The target was a bacterial molybdopterin synthase sulfur carrier subunit: MQIQVHFYSYFKDLTGCTDTIETLTDGSTIDTLLKQLIERFPKLGGMQNSTLIAVGVEYQGRSYVLKAGDQVSLFPPVQGG

The starting binder was an antibody Fv: VH: QITLKESGPTLVKPTQTLTLTCTVSGFSLTDAAVNWIRQPPGKALEWLGVIFPEGYTYYNAAFMSRLTITKDNSKNQVVLTMNNMDPVDTATYYCARDRPYASPYGLDYWGQGTLVTVSS VL: DIQMTQSPSSLSASVGDRVTITCKASQDVRYVLAWYQQKPGKAPKLLIYDASNRHTGVPDRFSGSGYGTDFTFTISSLQPEDIATYFCQQDDSLPYTFGQGTKLEIK

Predicted structure:
Amino acid sequence: MQIQVHFYSYFKDLTGCTDTIETLTDGSTIDTLLKQLIERFPKLGGMQNSTLIAVGVEYQGRSYVLKAGDQVSLFPPVQGG
Amino acid sequence: QITLKESGPTLVKPTQTLTLTCTVSGFSLTDAAVNWIRQPPGKALEWLGVIFPEGYTYYNAAFMSRLTITKDNSKNQVVLTMNNMDPVDTATYYCARDRPYASPYGLDYWGQGTLVTVSS
Amino acid sequence: DIQMTQSPSSLSASVGDRVTITCKASQDVRYVLAWYQQKPGKAPKLLIYDASNRHTGVPDRFSGSGYGTDFTFTISSLQPEDIATYFCQQDDSLPYTFGQGTKLEIK
């Protein structure tokens, strides 16, 4: 299945792109997607535990099971408190 | 040839605002981040902050209340502003290039540095 | 913030010696760690990135290894021109942080 990923804020600068399409095995979770992205974009790795993840317009946890055509947005943590 | 060069005053008085300019050549500020780092005499390097190609900034929390980094892409200039200088802020100040999405990673080019002395 | 701790703080060695410097991170930084050389009165120079990759033009006597929290920088056969202070830096997570440095002298 194909998942469209959107990078926000300085994640665009850490990856060099605004978005990407990832191919995953059907039934894959957000956690699997993040691991694949970190393999392609190493500088995302240090931020993974603080990354906010949305599918469509709703935030989701790492155990969320992705569906084909899902739109995943990644936001970095806010600086400060 | 990629170069960065820091310029600005070498002596400031306590409580004054420091303004330093990093002028870059051989690359575009739309293609790389610029970091500011300082080194007090005989001491370790301190990372101050970064400005990314899209203009987003991130600051060391210890300096965040008095530190601003801005840039003008068309002038190839990155500007560090630090308010309320104190004698403990005496250091050599460096700007350095970072490309977080392209090898080689890390701070691959540095300016020569400029010594800023803060005293009465 | 991720604290980087280097040891030793200073080191004296002879030409031809094998020199080892260690760097410990307070949190897992994976392999995203750099080593810099700073000669007296000069800006730092990138030697090693991603823990083990030599930057262009860096002699092969310089090497790095490690993953996670424990990292090692090695000079296989010390040369007179290697007198410098050496710094590790994690660039895994913002804010980026440096080790305190290791001053290397020739005896």
């Amino acid at each position: 299945m194909q998942i469209q990923v959107h990078f926000y804020s300085y994640f665009k600068d850490l990856t060099g792109c605004t978005d990407t399409i990832e191919t995953l095995t059907d039934g894959s979770t957000i956690d699997t997607l993040l691991k694949q992205l970190i393999e392609r974009f190493p500088k995302l790795g240090g931020m993974q535990n603080s990354t906010l993840i949305a599918v469509g317009v709703e935030y989701q946890g790492r155990s969320y099971v992705l569906k084909a055509g899902d739109q995943v947005s990644l936001f970095p943590p806010v600086q400060g408190g | 040839q990629i170069t960065l060069k820091e310029s600005g005053p070498t002596l400031v008085k306590p409580t004054q605002t420091l303004t330093l300019t990093c002028t870059v050549s051989g690359f575009s500020l739309t293609d790389a981040a610029v970091n500011w780092i300082r080194q007090p005499p005989g001491k370790a390097l301190e990372w101050l902050g970064v400005i990314f190609p899209e203009g987003y900034t991130y600051y060391n929390a210890a300096f965040m209340s008095r530190l601003t980094i801005t840039k003008d892409n068309s002038k190839n200039q990155v500007v560090l502003t630090m308010n309320n200088m104190d004698p403990v802020d005496t250091a050599t100040y460096y700007c350095a290039r970072d490309r977080p999405y392209a090898s080689p990673y890390g701070l691959d080019y540095w300016g020569q540095g400029t010594l800023v002395t803060v005293s009465s | 913030d991720i604290q980087m701790t280097q040891s030793p703080s200073s080191l004296s060695a002879s030409v031809g010696d094998r020199v080892t410097i260690t760097c410990k991170a307070s949190q897992d930084v994976r392999y995203v760690l750099a080593w810099y050389q700073q000669k007296p009165g000069k800006a730092p120079k990138l030697l090693i990135y991603d823990a083990s990759n030599r930057h262009t033009g860096v002699p092969d006597r310089f090497s790095g290894s490690g993953y996670g929290t424990d990292f090692t920088f090695t000079i296989s056969s010390l040369q007179p021109e290697d007198i410098a202070t050496y710094f590790c830096q994690q660039d895994d997570s913002l804010p980026y942080t440096f080790g305190q440095g290791t001053k290397l002298e020739i005896k």

The site spanned two helical patches on the target. The heavy chain (HC) covered one, around Tyr10, Asp13 and Leu14, and reached Gln79 in a loop. The light chain (LC) met the other, around Pro42 and Lys43. Binder residues carry HC or LC below, and all others belong to the target. Numbering runs sequentially along each chain. The structures and binding effects are all model predictions, and experiments might show something different.

The first mutant, LC D92F, produced a large predicted gain and became the running best. In CDR-L3, LC Asp92 had only grazed Lys43, Gly45 and Gly46, whereas the phenylalanine lay against Pro42 and both glycines. Glycines leave the backbone exposed, and a flat ring probably covered that surface better than a small, charged group that prefers water. Nearby, LC Arg30 moved its hydrogen bond from the backbone of Pro42 to that of Ile38.

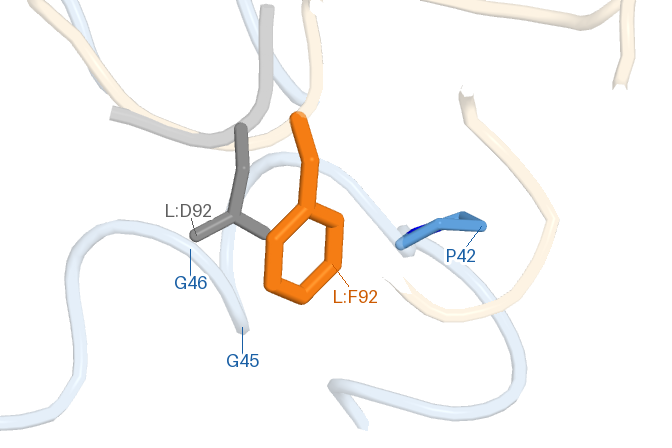
LC D92F beside target Pro42, Gly45 and Gly46, with the old side chain in gray, the new one in orange and target residues in blue. In every panel, a dashed line is a polar contact in that particular model; the discussion ignores those that don't recur across predictions.

With LC R30N and LC V32I together in CDR-L1, predicted binding was stronger, and both changes were carried forward. LC Asn30 gave up the bond to Ile38 and found no lasting partner. LC Ile32, one carbon larger than valine, settled against Pro42 and Lys43, while LC Phe92 lost touch with Pro42. Better filling at position 32 is a plausible explanation, but neither change was tested alone.

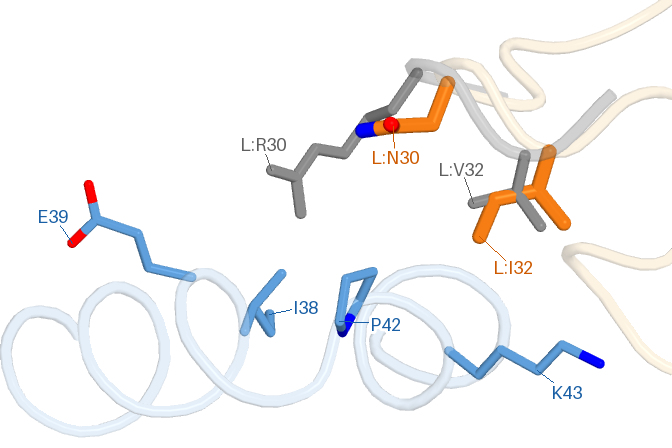
LC R30N and LC V32I with target Ile38, Glu39, Pro42 and Lys43.

A mutant combining HC Y59W and HC P100L ranked lower than the running best. HC position 59 kept its backbone hydrogen bond to Gln79. In CDR-H3, the leucine pressed against Asp13, which the proline had hardly reached, and the backbone bond from HC Glu54 to Asp13 disappeared, as did the contact of HC Tyr56 with Lys12. The leucine may have disturbed this patch, although the bulky tryptophan could also have been responsible.

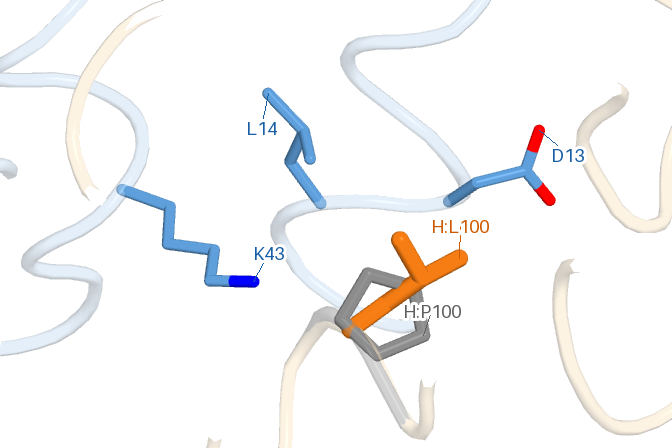
HC P100L near target Asp13, Leu14 and Lys43.

LC L94F brought a large predicted loss. The leucine in CDR-L3 had rested against Tyr10 and Met47, linking the two helical patches. Phenylalanine touched the same residues, and HC Tyr58 also came into contact with Met47, so the contacts alone did not explain the loss. A wide, rigid ring may have fitted this space less well than a branched side chain.

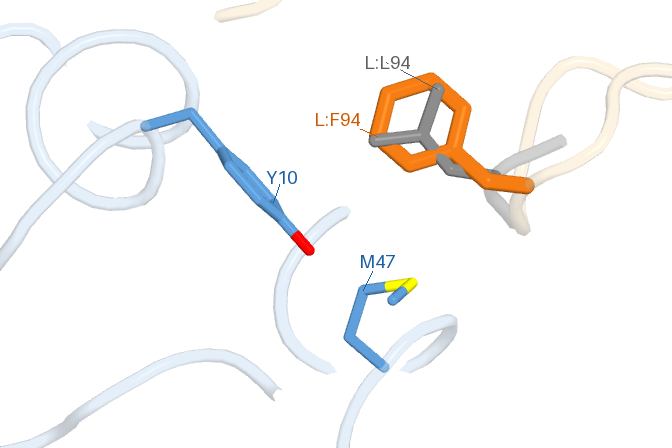
LC L94F with target Tyr10 and Met47.

The HC Y105H mutant was predicted to bind more weakly. Both the old tyrosine and the new histidine in CDR-H3 leaned on Lys43, leaving no obvious missing contact. Lysine has a long hydrocarbon stem beneath its charge, and the smaller, more polar ring perhaps covered it less effectively.

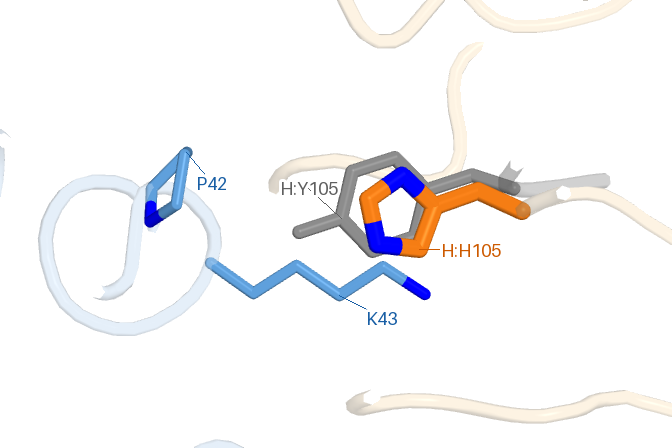
HC Y105H next to target Pro42 and Lys43.

Pairing HC P53A with HC Y105F left predicted binding about the same, and neither was kept. In CDR-H2, the proline's packing against Asp13 gave way to a backbone hydrogen bond with that residue. HC Phe105 stayed on Lys43 and also reached Pro42. This suggested that the tyrosine hydroxyl was dispensable, though opposing effects of the two changes could have cancelled.

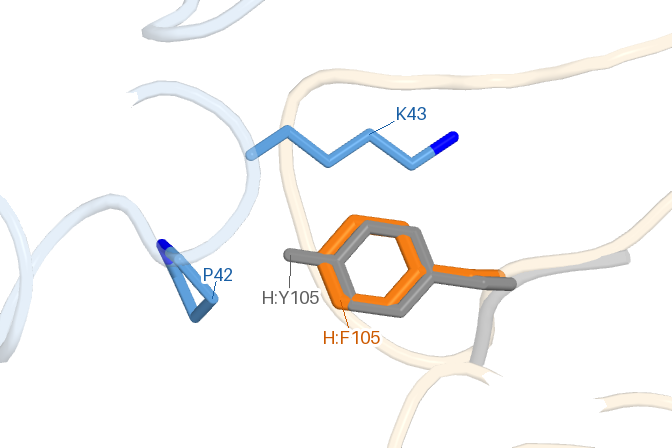
HC Y105F next to target Pro42 and Lys43.

Predicted binding was far weaker with HC D98G. The aspartate in CDR-H3 had formed a salt bridge with Lys43, and glycine made no stable contact in its place. New packing between HC Pro100 and Asp13 did not compensate. Removing a negative partner for the lysine was the likely cost, and the flexibility of glycine may also have loosened the loop.

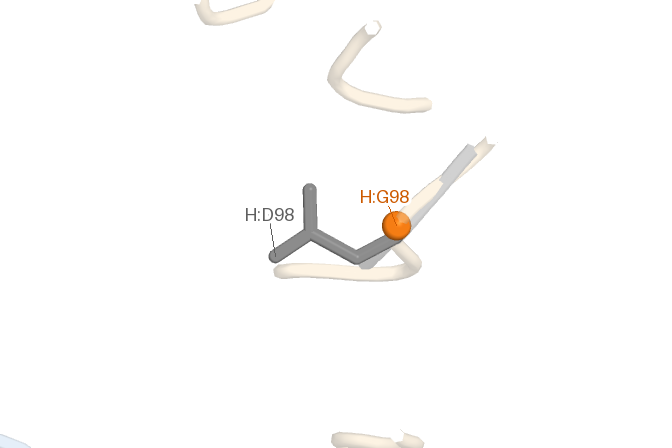
HC D98G, with the old binder laid onto the new pose.

HC E54R ranked higher and became the running best. The glutamate in CDR-H2 had held a negative charge close to the equally negative Asp13. Arginine preserved the packing and backbone hydrogen bond there, added a salt bridge to Asp13 and lay against Lys12, which HC Tyr56 no longer touched. The gain most likely came from turning repulsion into attraction at an existing contact.

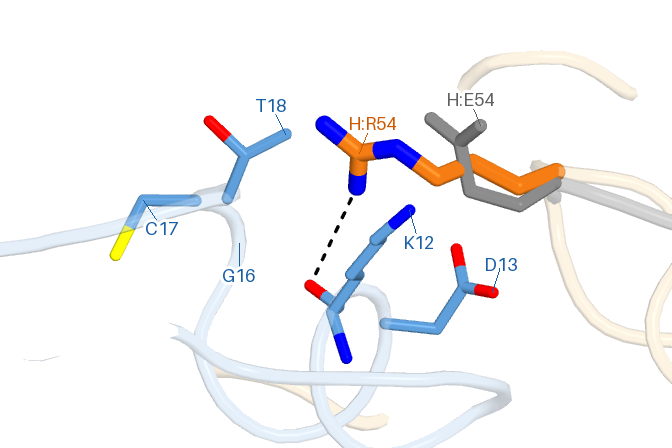
HC E54R among target Lys12, Asp13, Gly16, Cys17 and Thr18.

HC Y101R made little difference to the ranking and was set aside. The tyrosine in CDR-H3 had stretched across Leu14, Thr15 and Gly16, and arginine retained the contacts with Thr15 and Gly16. It formed no salt bridge with Asp13, so simply adding a positive charge in the neighborhood of that acid appeared insufficient.

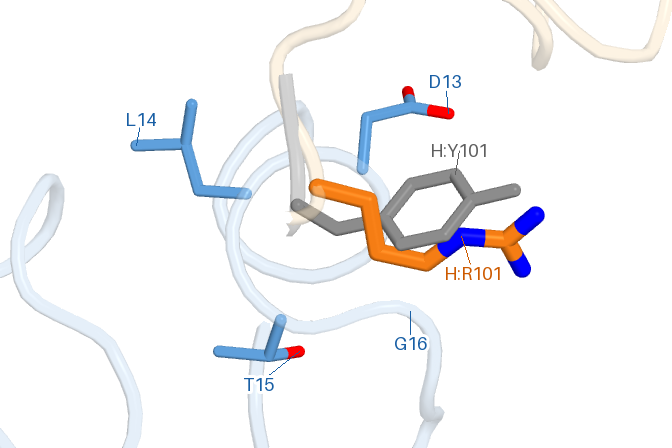
HC Y101R alongside target Asp13, Leu14, Thr15 and Gly16.

Together, HC R54E and HC Y105F gave a predicted loss. Restoring glutamate removed the salt bridge and the Lys12 contact and again placed like charges side by side at Asp13. Phenylalanine sat on Lys43 much as tyrosine had. Since glutamate and arginine had already been compared on their own, the reversal at HC position 54 was the likelier cause.

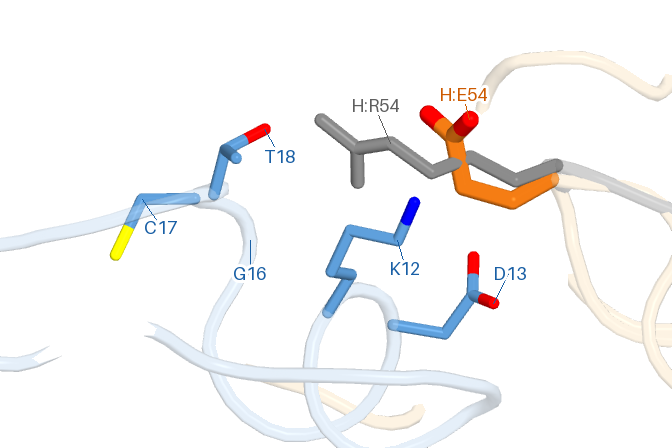
HC R54E among target Lys12, Asp13, Gly16, Cys17 and Thr18.

The mutant carrying HC R54D and HC Y101R ranked far lower. HC Asp54 made hydrogen bonds to Ser9 and the backbone of Tyr10, but its charge remained near Asp13. HC Arg101 now supplied a salt bridge to Asp13, in a rearranged interface where HC Phe52 had lost Asp13 and Leu14 and HC Tyr56 had moved to Pro76 and Pro77. HC Y101R alone had been neutral, which pointed to the aspartate or to the combination. The new polar bonds apparently could not repay the charge conflict and lost packing.

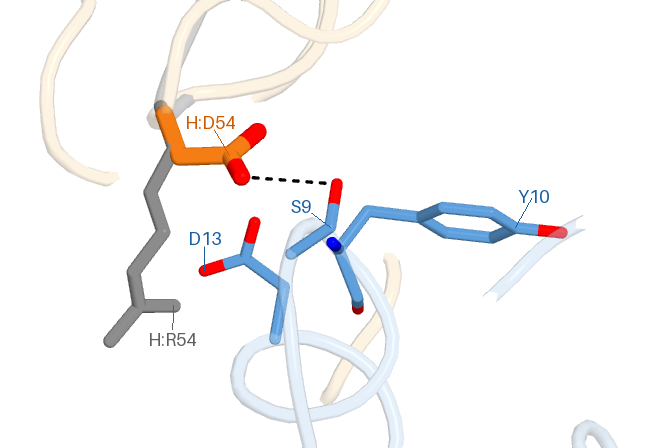
HC R54D with target Ser9, Tyr10 and Asp13, the old binder laid onto the new pose.

With HC P100A, predicted binding was essentially unchanged, so the proline stayed. Both residues only skimmed Asp13, Leu14 and Lys43. This position seemed to contribute little directly, and the loop did not appear to need the rigidity of proline.

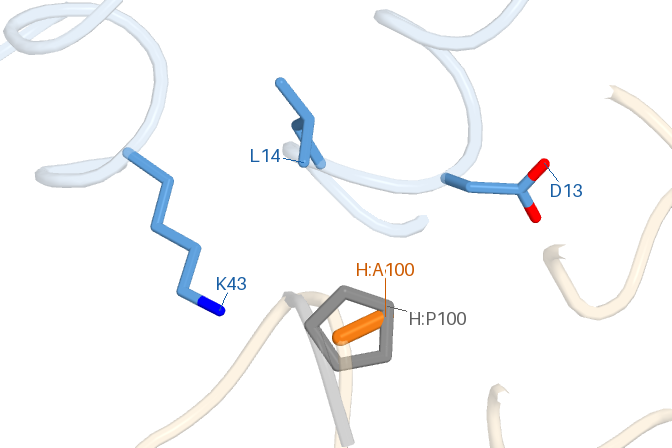
HC P100A near target Asp13, Leu14 and Lys43.

LC D91W was predicted to bind more weakly than the running best. The aspartate in CDR-L3 had held Lys43 through a salt bridge and a backbone hydrogen bond, while tryptophan scarcely met it. Lys43 also lost its salt bridge with HC Asp98 and its contact with LC Ile32, though it gained a bond to the backbone of HC Pro100. The large neutral ring probably upset the whole arrangement around the lysine.

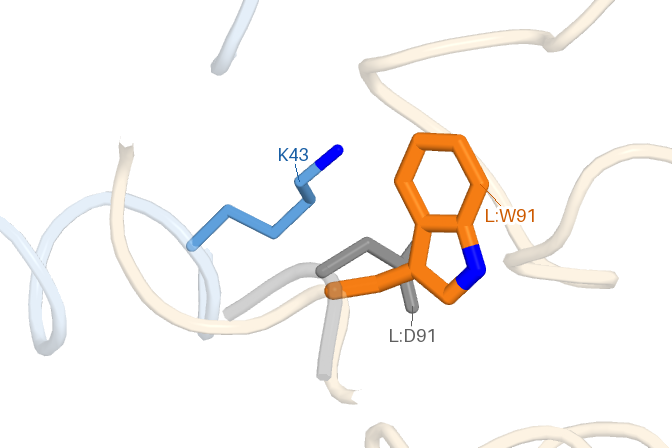
LC D91W beside target Lys43.

A predicted loss followed from HC Y105D. The aspartate still touched Lys43 but formed no salt bridge with it, and the lysine lost both its bridge to HC Asp98 and its hydrogen bond to LC Tyr96. Another acid might seem a natural match for a lysine, but this one already had acidic partners. As with histidine, the result suggested that a larger, less polar ring suited the position.

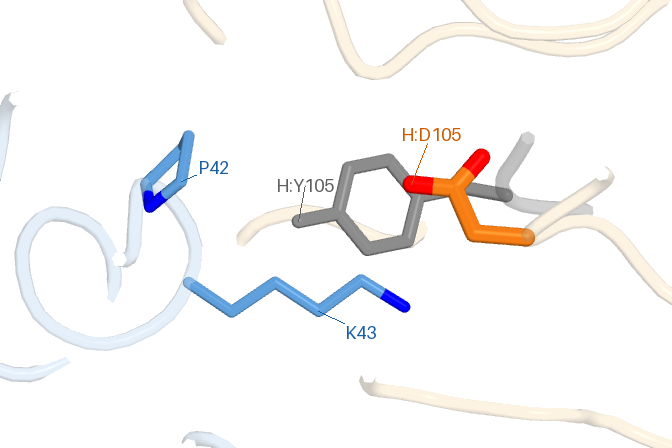
HC Y105D next to target Pro42 and Lys43.

HC Y59L ranked about level with the running best and was not adopted. This CDR-H2 position bonded to Gln79 through its backbone, which leucine could do as well as tyrosine. The salt bridge from HC Asp98 to Lys43 was also absent in this model. Why that carried no penalty was unclear, and it cautioned against blaming the HC D98G result on the bridge alone.

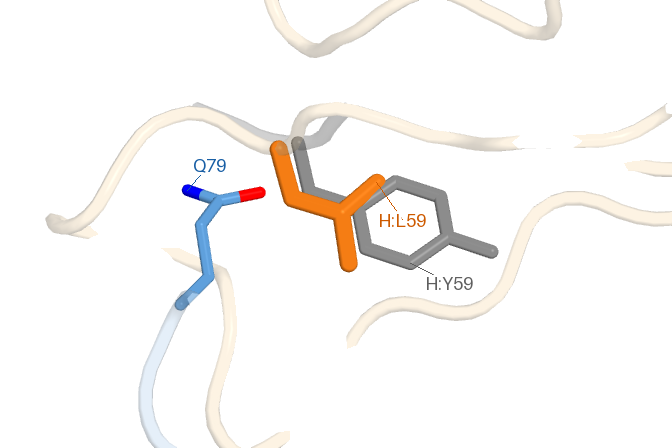
HC Y59L beside target Gln79.

For LC L94G, predicted binding was much weaker. Without a side chain, the position lost Tyr10 and only brushed Met47. Around Lys43, the LC Ile32 contact vanished and LC Tyr96 traded its hydrogen bond for simple packing. Glycine probably left a gap and made CDR-L3 more mobile. Taken with the phenylalanine result, this implied a need for a hydrophobic side chain of about leucine's size and shape.

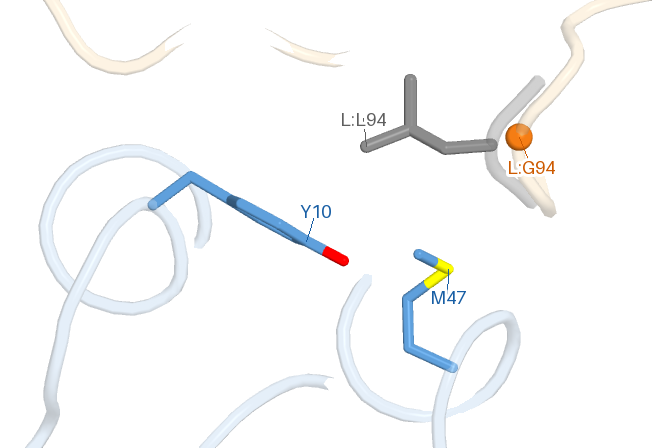
LC L94G with target Tyr10 and Met47.

LC Y31F gave neither a clear predicted gain nor a loss, and the tyrosine was retained. In CDR-L1, the tyrosine had made only glancing contact with Pro42, while phenylalanine sat more fully against it. Neither the hydroxyl nor the closer contact seemed to matter much.

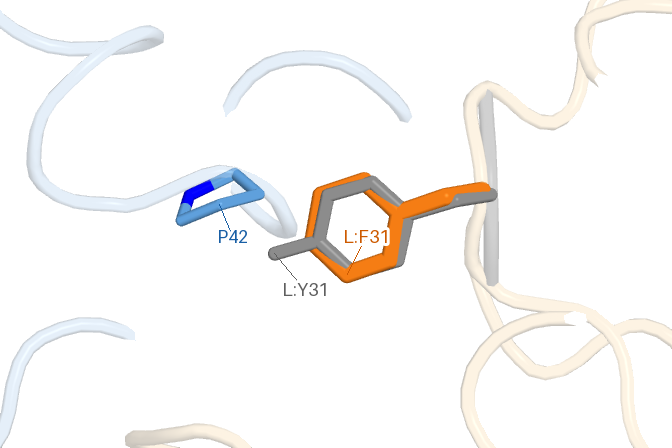
LC Y31F beside target Pro42.

Combining HC F52R with HC R54N led to a large predicted loss. HC Phe52 had covered Tyr10, Asp13 and Leu14, and HC Arg54 had paired with Asp13. The mutant could not be placed reliably on the target, so its contacts were unknown. Putting a charge against a largely hydrophobic patch while removing a neighboring salt bridge could explain the result, but the two effects could not be separated.

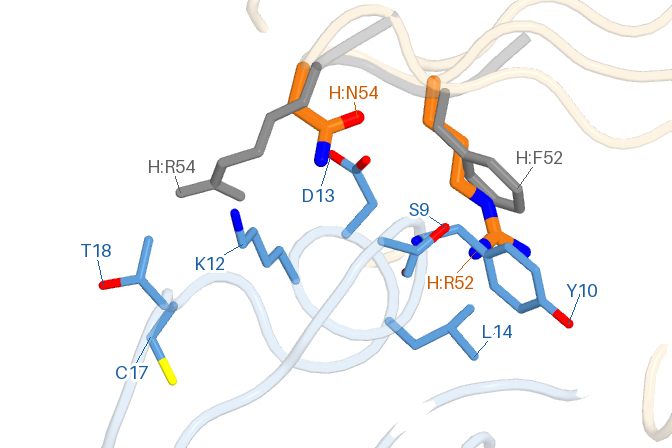
HC F52R and HC R54N laid onto the earlier design's pose, near target residues including Tyr10, Lys12, Asp13 and Leu14.

The best design overall carried LC D92F, LC R30N, LC V32I and HC E54R. It ranked far higher than the start, and its interface was predicted with confidence.

Its sequence was: VH: QITLKESGPTLVKPTQTLTLTCTVSGFSLTDAAVNWIRQPPGKALEWLGVIFPRGYTYYNAAFMSRLTITKDNSKNQVVLTMNNMDPVDTATYYCARDRPYASPYGLDYWGQGTLVTVSS VL: DIQMTQSPSSLSASVGDRVTITCKASQDVNYILAWYQQKPGKAPKLLIYDASNRHTGVPDRFSGSGYGTDFTFTISSLQPEDIATYFCQQDFSLPYTFGQGTKLEIK

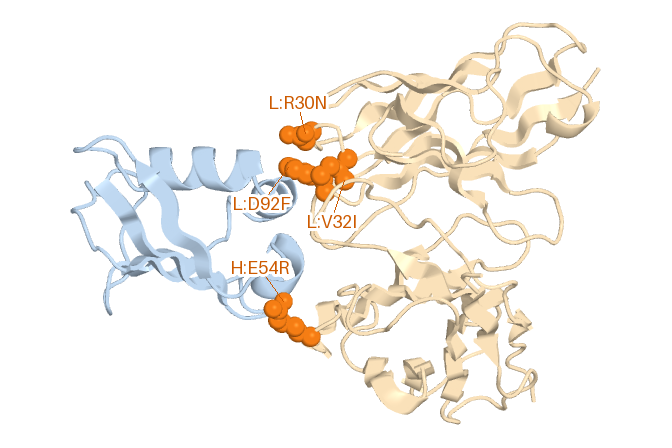
The whole final complex, with the target in pale blue, the binder in pale orange and the side chains that differ from the start as orange spheres.

For this target, the predictions favored a binder that surrounded Lys43 with both charge and packing. That meant acids at HC 98 and LC 91, a hydrogen bond from LC Tyr96, and tyrosine or possibly phenylalanine at HC 105. Next to the lysine, they favored an aromatic ring at LC 92 over Gly45 and Gly46, and isoleucine at LC 32, tested only alongside LC Asn30. On the other patch, the preferred arrangement had arginine at HC 54 facing Asp13, with HC Phe52 lying across Tyr10 and Leu14. Leucine at LC 94 joined the patches through Tyr10 and Met47.

There was more freedom at HC 59, HC 100, HC 101 and LC 31, where the single changes tried had little predicted effect. The things to avoid, according to the predictions, were an acid at HC 54, glycine or phenylalanine at LC 94, a smaller polar residue at HC 105, and the removal of either aspartate beside Lys43.